# Shaping a minibinder against TsaE

TsaE is a bacterial protein that helps make threonylcarbamoyladenosine, a modified nucleoside in tRNA. The site considered here is a mostly helical patch of its surface, where hydrophobic and aromatic side chains mix with negatively charged glutamates.

Target sequence: MIFETATEQATIALGTQLARFLKPGSVVAFYGDLGTGKTTMIKGFARGLGVQETVKSPSFVIITEYQGRLPVYHIDLYRLKSTAELIEIGLEFYLHGDGVCLIEWADRAESFLPPNTIRIRLSLTPNGREISVEGLDPGLAQELKQLV

The binder is a 93-residue miniprotein that faces this patch mainly with two helices.

Starting binder sequence: GSEVIEERPFRNRLEAVAAVEALIYAAVKLQSERLGLSEQEAIAAYREVVRAIFDRPKEFLRDLSDGDELEFSYRGRRFRITVRNRTFTAREL

The predicted pose of the binder on its target:
Amino acid sequence: MIFETATEQATIALGTQLARFLKPGSVVAFYGDLGTGKTTMIKGFARGLGVQETVKSPSFVIITEYQGRLPVYHIDLYRLKSTAELIEIGLEFYLHGDGVCLIEWADRAESFLPPNTIRIRLSLTPNGREISVEGLDPGLAQELKQLV
Amino acid sequence: GSEVIEERPFRNRLEAVAAVEALIYAAVKLQSERLGLSEQEAIAAYREVVRAIFDRPKEFLRDLSDGDELEFSYRGRRFRITVRNRTFTAREL
Repeated sequence: MIFETATEQATIALGTQLARFLKPGSVVAFYGDLGTGKTTMIKGFARGLGVQETVKSPSFVIITEYQGRLPVYHIDLYRLKSTAELIEIGLEFYLHGDGVCLIEWADRAESFLPPNTIRIRLSLTPNGREISVEGLDPGLAQELKQLV
Repeated sequence: GSEVIEERPFRNRLEAVAAVEALIYAAVKLQSERLGLSEQEAIAAYREVVRAIFDRPKEFLRDLSDGDELEFSYRGRRFRITVRNRTFTAREL
């Protein structure tokens, strides 16, 4: 499923709508180069999950926990280089937990991701951003198309 | 009797999670190296061990009372992680 957004606020709004389909144990993987809007869309997800704290790009913290209607784990793998480092942060615990994982730079942990991971790819276009969403249940994907 | 493999202090829940998972890996790696397994084989084994004990690390990490224990087995060896004074200690039994 492919969306286009022209503004930062439209990207946030899309994330807010997609958050409605998340449930305990959901894993959302974000892909895209620096500056494509991964953290912006994660702000939308956090808002849709009822997180009241300000969501920012992690600088020195790999895992940030927020509380919405579910625990929300914002995981930024930009700095990690090896599988051993994924073990050292306890990634396996979060992926099999009851919260929601929002993972930036998810290609660094591809072999760890559960089969039902929702995958979101962002790229820049002349008019804004193109956002690809994969791994939603077909019935939910149809419902989402009616809301956009 | 038991031999200490590794200890990890923690200050908060995120550090506690990381410490317990790292100690499970340290135990799996120790026995995997004895058996001549590669690092990739040890990592795969660690993930299988974590999945096999599924809810027990979650329960262990929920309360974190001094003296609490998490036990597991791998390739014929037994291991225990205990918590005391905000420190986890992994031991081979």

Each step makes one or more substitutions in the current lead, the best design so far, and is judged against it. All structures and outcomes described here come from computation, and none has been measured in an experiment.

## The first helix and the target's Gly90 loop

Step 1, p.Ala18Gly in the binder's first helix, is predicted to strengthen binding. The alanine rests against target Ile89, whereas the glycine only grazes the target's stretch from Ile87 to Gly90. Glycine usually costs a helix some stability, but removing the methyl group may let the two backbones fit together more comfortably. This variant becomes the current lead.

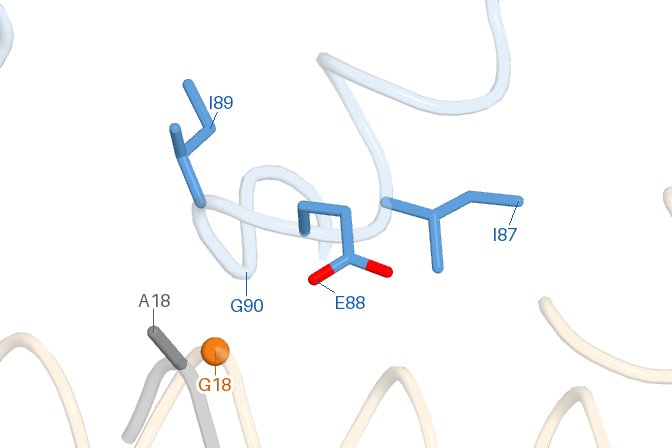
Binder p.Ala18Gly beside target Ile87, Glu88, Ile89 and Gly90, with the old side chain in gray, the new in orange and target residues in blue. Here and below, any dashes link polar atoms that lie close in one sampled model; only those that persist from model to model count as bonds in the text.

One residue away, step 2 makes p.Val17Thr, which is expected to reduce affinity. Valine nestles against target Gly90, Phe93 and Tyr94, and threonine keeps only the aromatic partners. The two side chains are similar in shape, so the likely cost is a polar hydroxyl in a hydrophobic setting. Valine stays.

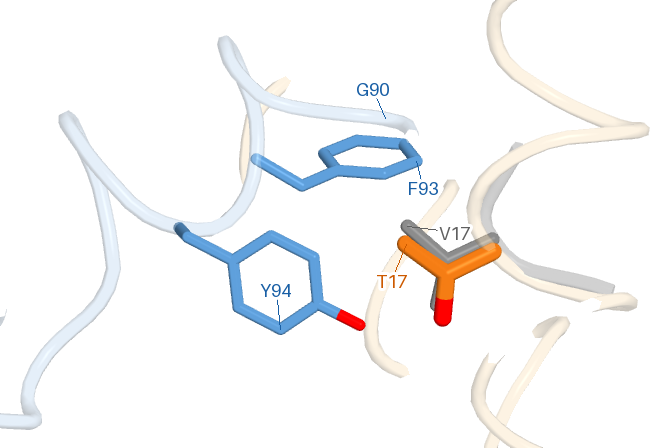
Binder p.Val17Thr with target Gly90, Phe93 and Tyr94.

## The second helix at target Glu92 and His96

In step 3, p.Arg51Leu in the second helix is predicted to weaken binding. Arginine forms a salt bridge with target Glu92 and both leans on and hydrogen-bonds to target His96. Leucine still touches the histidine but can make neither polar interaction. Elsewhere, binder Glu21 loses its hydrogen bond to the backbone of target Phe93, and binder Val50 loses contact with target Glu92. The lead is unchanged.

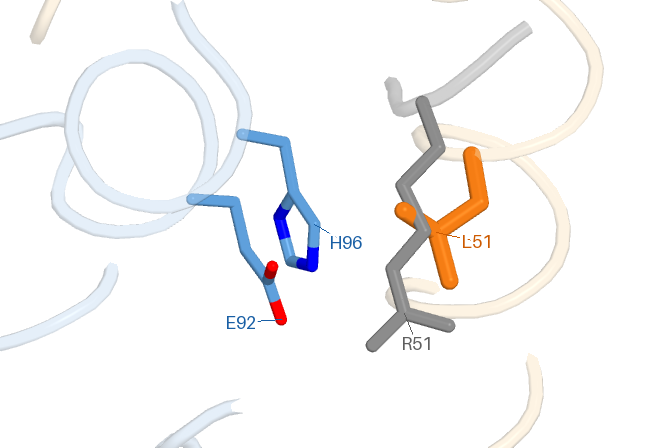
Binder p.Arg51Leu opposite target Glu92 and His96.

Step 4 tries p.Arg51Lys at the same position, and expected affinity falls. Lysine keeps the positive charge, yet it makes no salt bridge to target Glu92 and only brushes His96. Charge alone seems insufficient: arginine's longer reach and broad guanidinium group may be what lets it engage both target residues. The binder keeps Arg51.

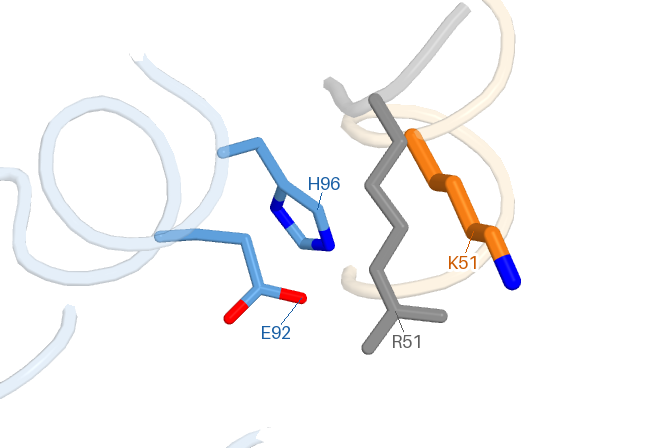
Binder p.Arg51Lys opposite target Glu92 and His96.

## Across the surface from target Ile87 to Tyr94

Step 5 introduces p.Tyr25Glu in the first helix and is predicted to weaken binding greatly. The tyrosine ring lies against target Ile87. The variant cannot be placed reliably on the target, so its contacts are unknown, but a charged carboxylate is plausibly a poor cover for an isoleucine. Tyrosine is retained.

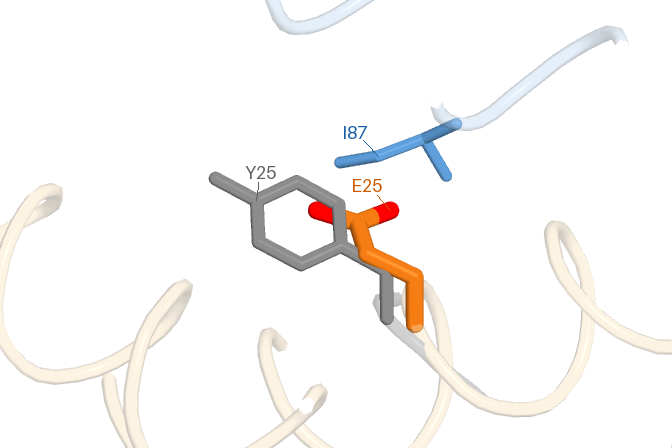
Binder p.Tyr25Glu next to target Ile87.

Spanning both helices, step 6 combines p.Gly18Val + p.Ile43Gln + p.Arg47Lys, with a large expected loss of affinity. In the lead, binder Gly18 skims the target, Ile43 meets target Thr83, and Arg47 forms a salt bridge with target Glu92. That arginine also lies against target Phe112 and hydrogen-bonds to the backbone of target Ser111 and Phe112.

No trustworthy bound arrangement emerges for the variant. Crowding at position 18, polarity at 43 or lost hydrogen bonds at 47 could each contribute, and this step cannot separate them. All three are discarded.

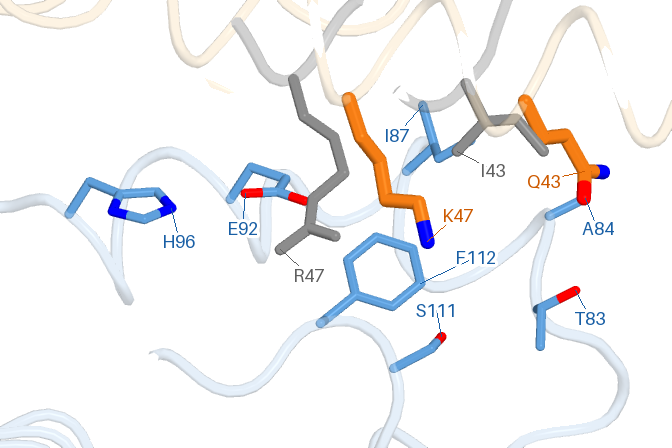
Binder p.Arg47Lys and p.Ile43Gln among target residues including Thr83, Glu92, Ser111 and Phe112.

Step 7, p.Val17Ala, is expected to reduce affinity sharply. Alanine hardly reaches target Gly90, Phe93 and Tyr94, against which valine fits snugly. Binder Val20 and Val50 pick up contacts with target Phe93, but these apparently cannot make up for the space left empty. The lead keeps valine.

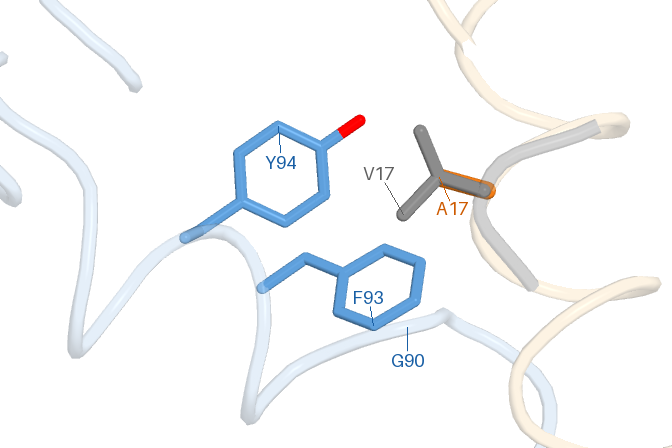
Binder p.Val17Ala with target Gly90, Phe93 and Tyr94.

With p.Ala22Leu in the first helix, step 8 gives much weaker predicted binding. Alanine lightly touches target Ile87 and Glu88, while leucine has only a glancing contact with Ile87. That small difference does not explain so large an effect, though there may be too little room for a bulky side chain. Alanine remains.

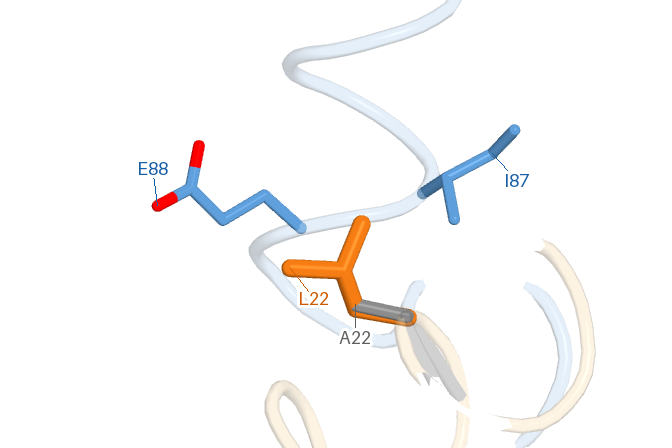
Binder p.Ala22Leu near target Ile87 and Glu88.

Step 9 brings together p.Arg8Asn + p.Val17Ile + p.Glu21Val and is predicted to weaken binding substantially. On the binder's first strand, Arg8 has a salt bridge with target Glu88, whereas asparagine finds no lasting partner. Binder Ile17 holds target Phe93 and Tyr94 but not Gly90. In the same helix, Val21 keeps contact with target Gly90 and Phe93 but gives up Glu92 and the hydrogen bond to the Phe93 backbone.

Binder Ile43 gains a contact with target Ile87. The lost polar interactions may outweigh that gain, though no single substitution can be blamed, and the set is dropped.

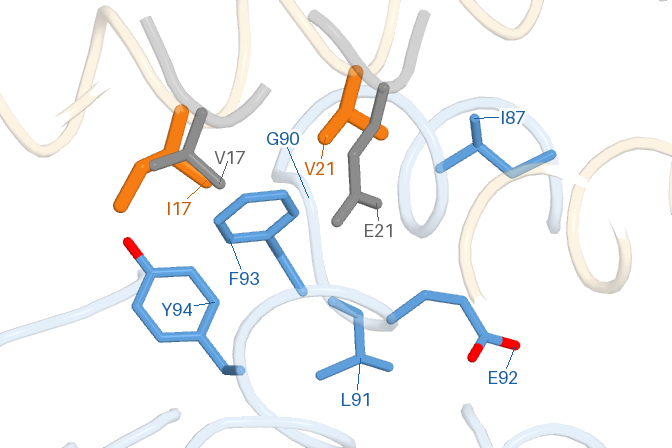
Binder p.Glu21Val and p.Val17Ile facing target Ile87 and Gly90 through Tyr94.

Step 10, p.Glu21Gln, leaves predicted affinity about the same. Glutamine stays against target Gly90 and Phe93, without the contact to target Glu92 or the backbone hydrogen bond. This suggests that neither that bond nor the negative charge is essential when the side chain keeps its size and polarity. The lead retains glutamate.

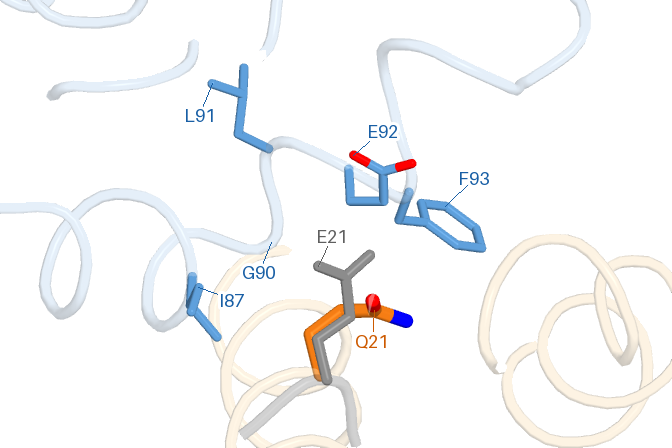
Binder p.Glu21Gln facing target Ile87 and Gly90 through Phe93.

For p.Val17Leu in step 11, the prediction is weaker binding. Leucine touches target Phe93 but loses valine's contacts with target Gly90 and Tyr94. It is amply hydrophobic, so shape is the likelier problem: leucine branches one carbon farther from the backbone and fills space differently. It is not adopted.

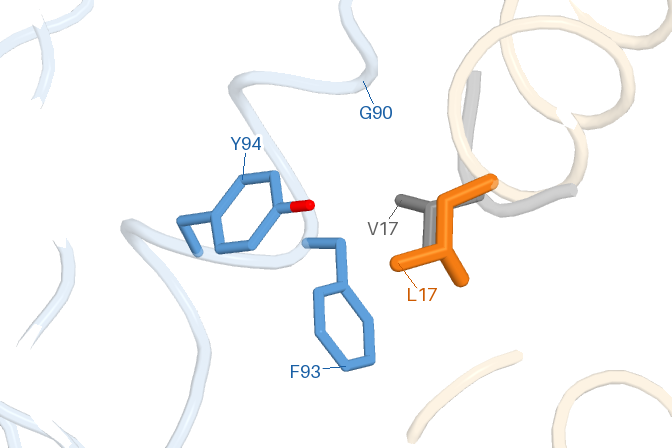
Binder p.Val17Leu with target Gly90, Phe93 and Tyr94.

## Around target Phe93

Step 12 joins p.Val17Ile + p.Ile43Val + p.Lys58Arg, a combination expected to enhance affinity. In a binder loop, Lys58 has no stable target contact in the lead, whereas Arg58 lies against target Phe93 and hydrogen-bonds to its backbone. Binder Ile17 keeps target Phe93 and Tyr94 while losing Gly90, and binder Val43 preserves the contact with target Thr83. Binder Glu21 gives up its own bond to the Phe93 backbone.

The arginine's new contacts are a tempting explanation, but the gain can only be assigned to the set. All three substitutions enter the current lead.

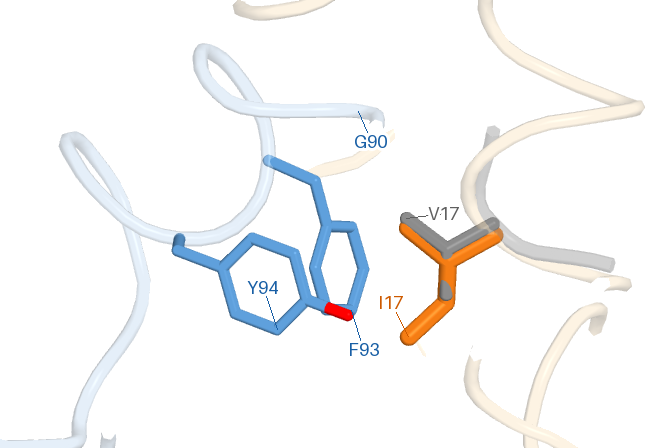
Binder p.Val17Ile with target Gly90, Phe93 and Tyr94.

In step 13, p.Glu21Arg is predicted to weaken binding severely. Glutamate sits against target Gly90 and Phe93, while the arginine variant has no dependable modelled position on the target. Since neutral glutamine is tolerated in step 10, the trouble may be arginine's extra length or its positive charge, more than the loss of a negative one. Glutamate stays.

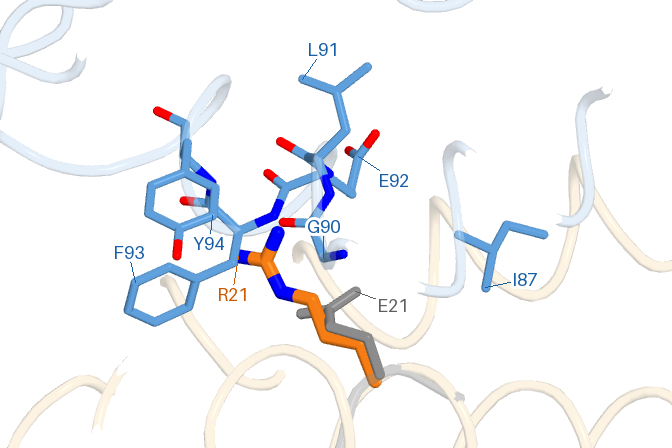
Binder p.Glu21Arg, laid onto the earlier design's pose, with target Ile87 and Gly90 through Tyr94.

Step 14 makes p.Phe54Tyr in the second helix, and binding is predicted to strengthen. Phenylalanine has no consistent contact with the target, but tyrosine settles against target Phe93 and His96. The added hydroxyl shows no hydrogen bond to the target, so it may act by extending or repositioning the side chain.

The surroundings shift too. Binder Ile17 reaches target Gly90, and binder Glu21 moves its packing from target Phe93 to Glu92, gaining a hydrogen bond to that residue's backbone. Binder Arg51 and Arg58 lose their hydrogen bonds to target His96 and Phe93, respectively. Tyr54 is carried forward.

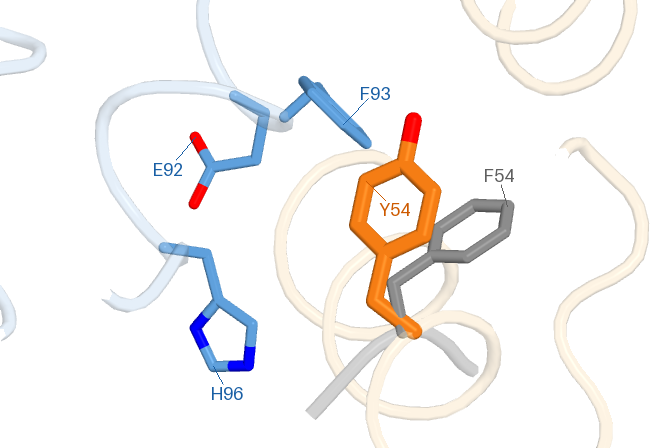
Binder p.Phe54Tyr beside target Glu92, Phe93 and His96.

## Along the target from Thr83 to His96

Step 15, p.Val43Ala, is expected to reduce affinity. Valine rests on target Thr83, which alanine scarcely reaches, and binder Arg47 also loses its close packing against target Glu92. Some hydrophobic bulk here probably helps seat the second helix. The lead keeps valine.

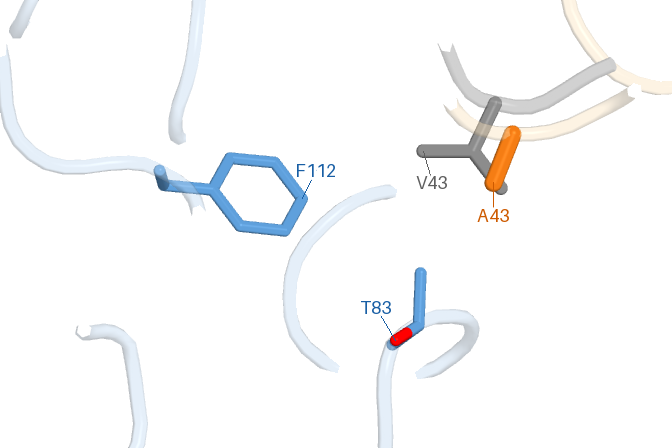
Binder p.Val43Ala with target Thr83 and Phe112.

With p.Ala22Ser in step 16, predicted binding is essentially unchanged. Like alanine, serine just grazes target Ile87 and Glu88. Elsewhere, binder Leu14 gains contact with target Tyr94, and the salt bridge from binder Arg8 to target Glu88 disappears. Alongside step 8, this suggests that small size matters more than polarity at position 22. Alanine is retained.

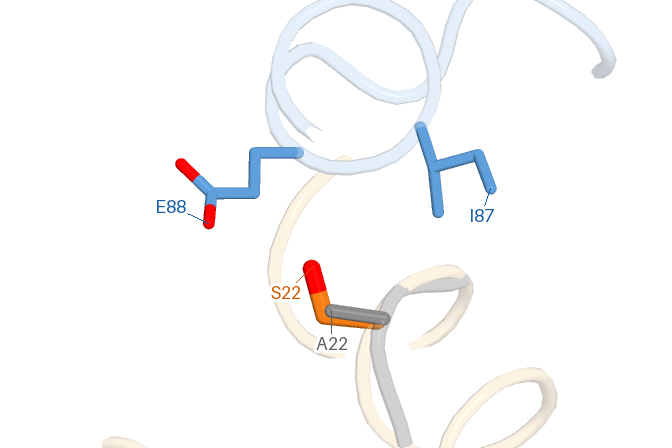
Binder p.Ala22Ser near target Ile87 and Glu88.

Step 17 applies p.Leu14Ile + p.Glu21Leu + p.Gln40Ala across the two helices and is predicted to weaken binding. Binder Ile14 sits more firmly on target Ile63 than leucine does, while position 40 has no persistent target contact either way. Binder Leu21 touches target Gly90 and Phe93 but cannot make glutamate's hydrogen bonds to the backbone of target Glu92 and Phe93.

Among other shifts, binder Val43 gains target Ile87, while binder Ile17 and Tyr54 lose target Gly90 and Phe93, respectively. Lost polarity at position 21 is a plausible cause, but it is not tested alone. The lead stands.

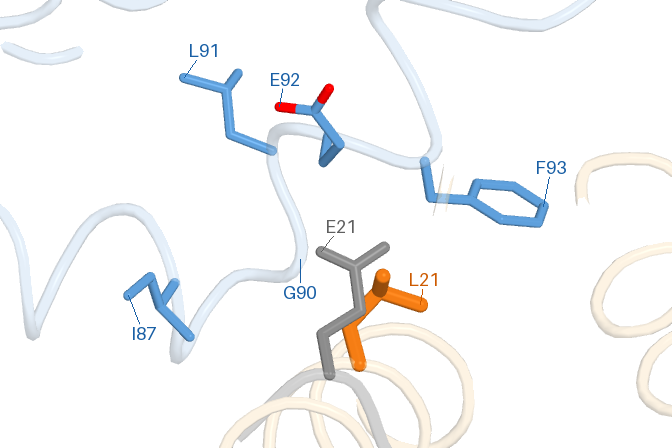
Binder p.Glu21Leu facing target Ile87 and Gly90 through Phe93.

Step 18 repeats p.Arg51Leu on the current lead, where it is expected to reduce affinity greatly. As in step 3, leucine keeps contact with target His96 and forfeits the salt bridge to target Glu92. Binder Glu21 also lets go of Glu92, and binder Ile17 of target Gly90. New contacts, including binder Tyr46 against target Glu92, apparently do not compensate. Arginine stays.

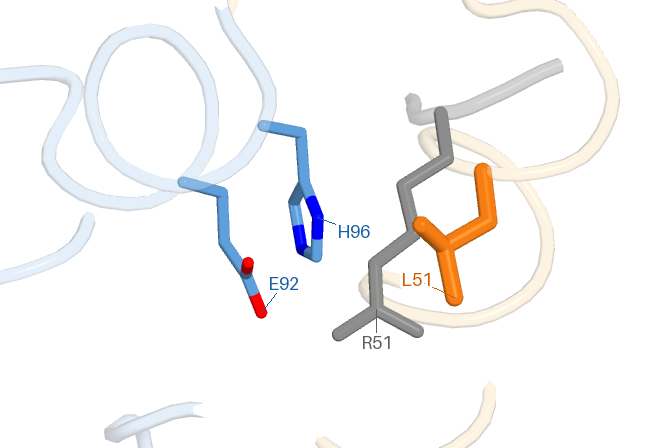
Binder p.Arg51Leu with target Glu92 and His96.

## The interface as a whole

The best design is the lead from step 14, carrying p.Val17Ile + p.Ala18Gly + p.Ile43Val + p.Phe54Tyr + p.Lys58Arg. It is predicted to bind far more strongly than the starting design, and its interface is modelled with confidence.

Final binder sequence: GSEVIEERPFRNRLEAIGAVEALIYAAVKLQSERLGLSEQEAVAAYREVVRAIYDRPREFLRDLSDGDELEFSYRGRRFRITVRNRTFTAREL

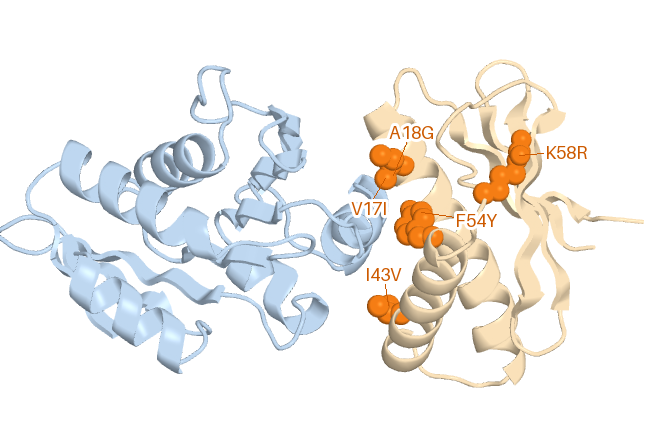
The whole final complex, with the target in pale blue, the binder in pale orange and side chains that differ from the start as orange spheres.

On the binder's first helix, the predictions favor a close fit. Position 17 suits a hydrophobic side chain branched near the backbone, valine or isoleucine, against target Gly90, Phe93 and Tyr94. Positions 18 and 22 do best small, with glycine at the former and alanine or serine at the latter. Position 21 accepts glutamate or glutamine, and Tyr25 covers target Ile87 together with Tyr46 from the second helix.

On that second helix, the favored design holds target Glu92 with both Arg47 and Arg51, although only Arg51 is tested on its own. It also places valine at 43 against target Thr83 and tyrosine at 54 against target Phe93 and His96. Binder Arg8, Val50, Asp55 and Leu61 complete the modelled interface, meeting target Glu88, Glu92, His96 and Phe93, respectively. Binder Arg58 arrives in a favorable combination, but its own contribution is unresolved.

The predictions argue against alanine, threonine or leucine at binder position 17, arginine at 21, bulk at 22, glutamate at 25 and trimming 43 to alanine. They also disfavor replacing Arg51, even with a lysine that keeps its charge.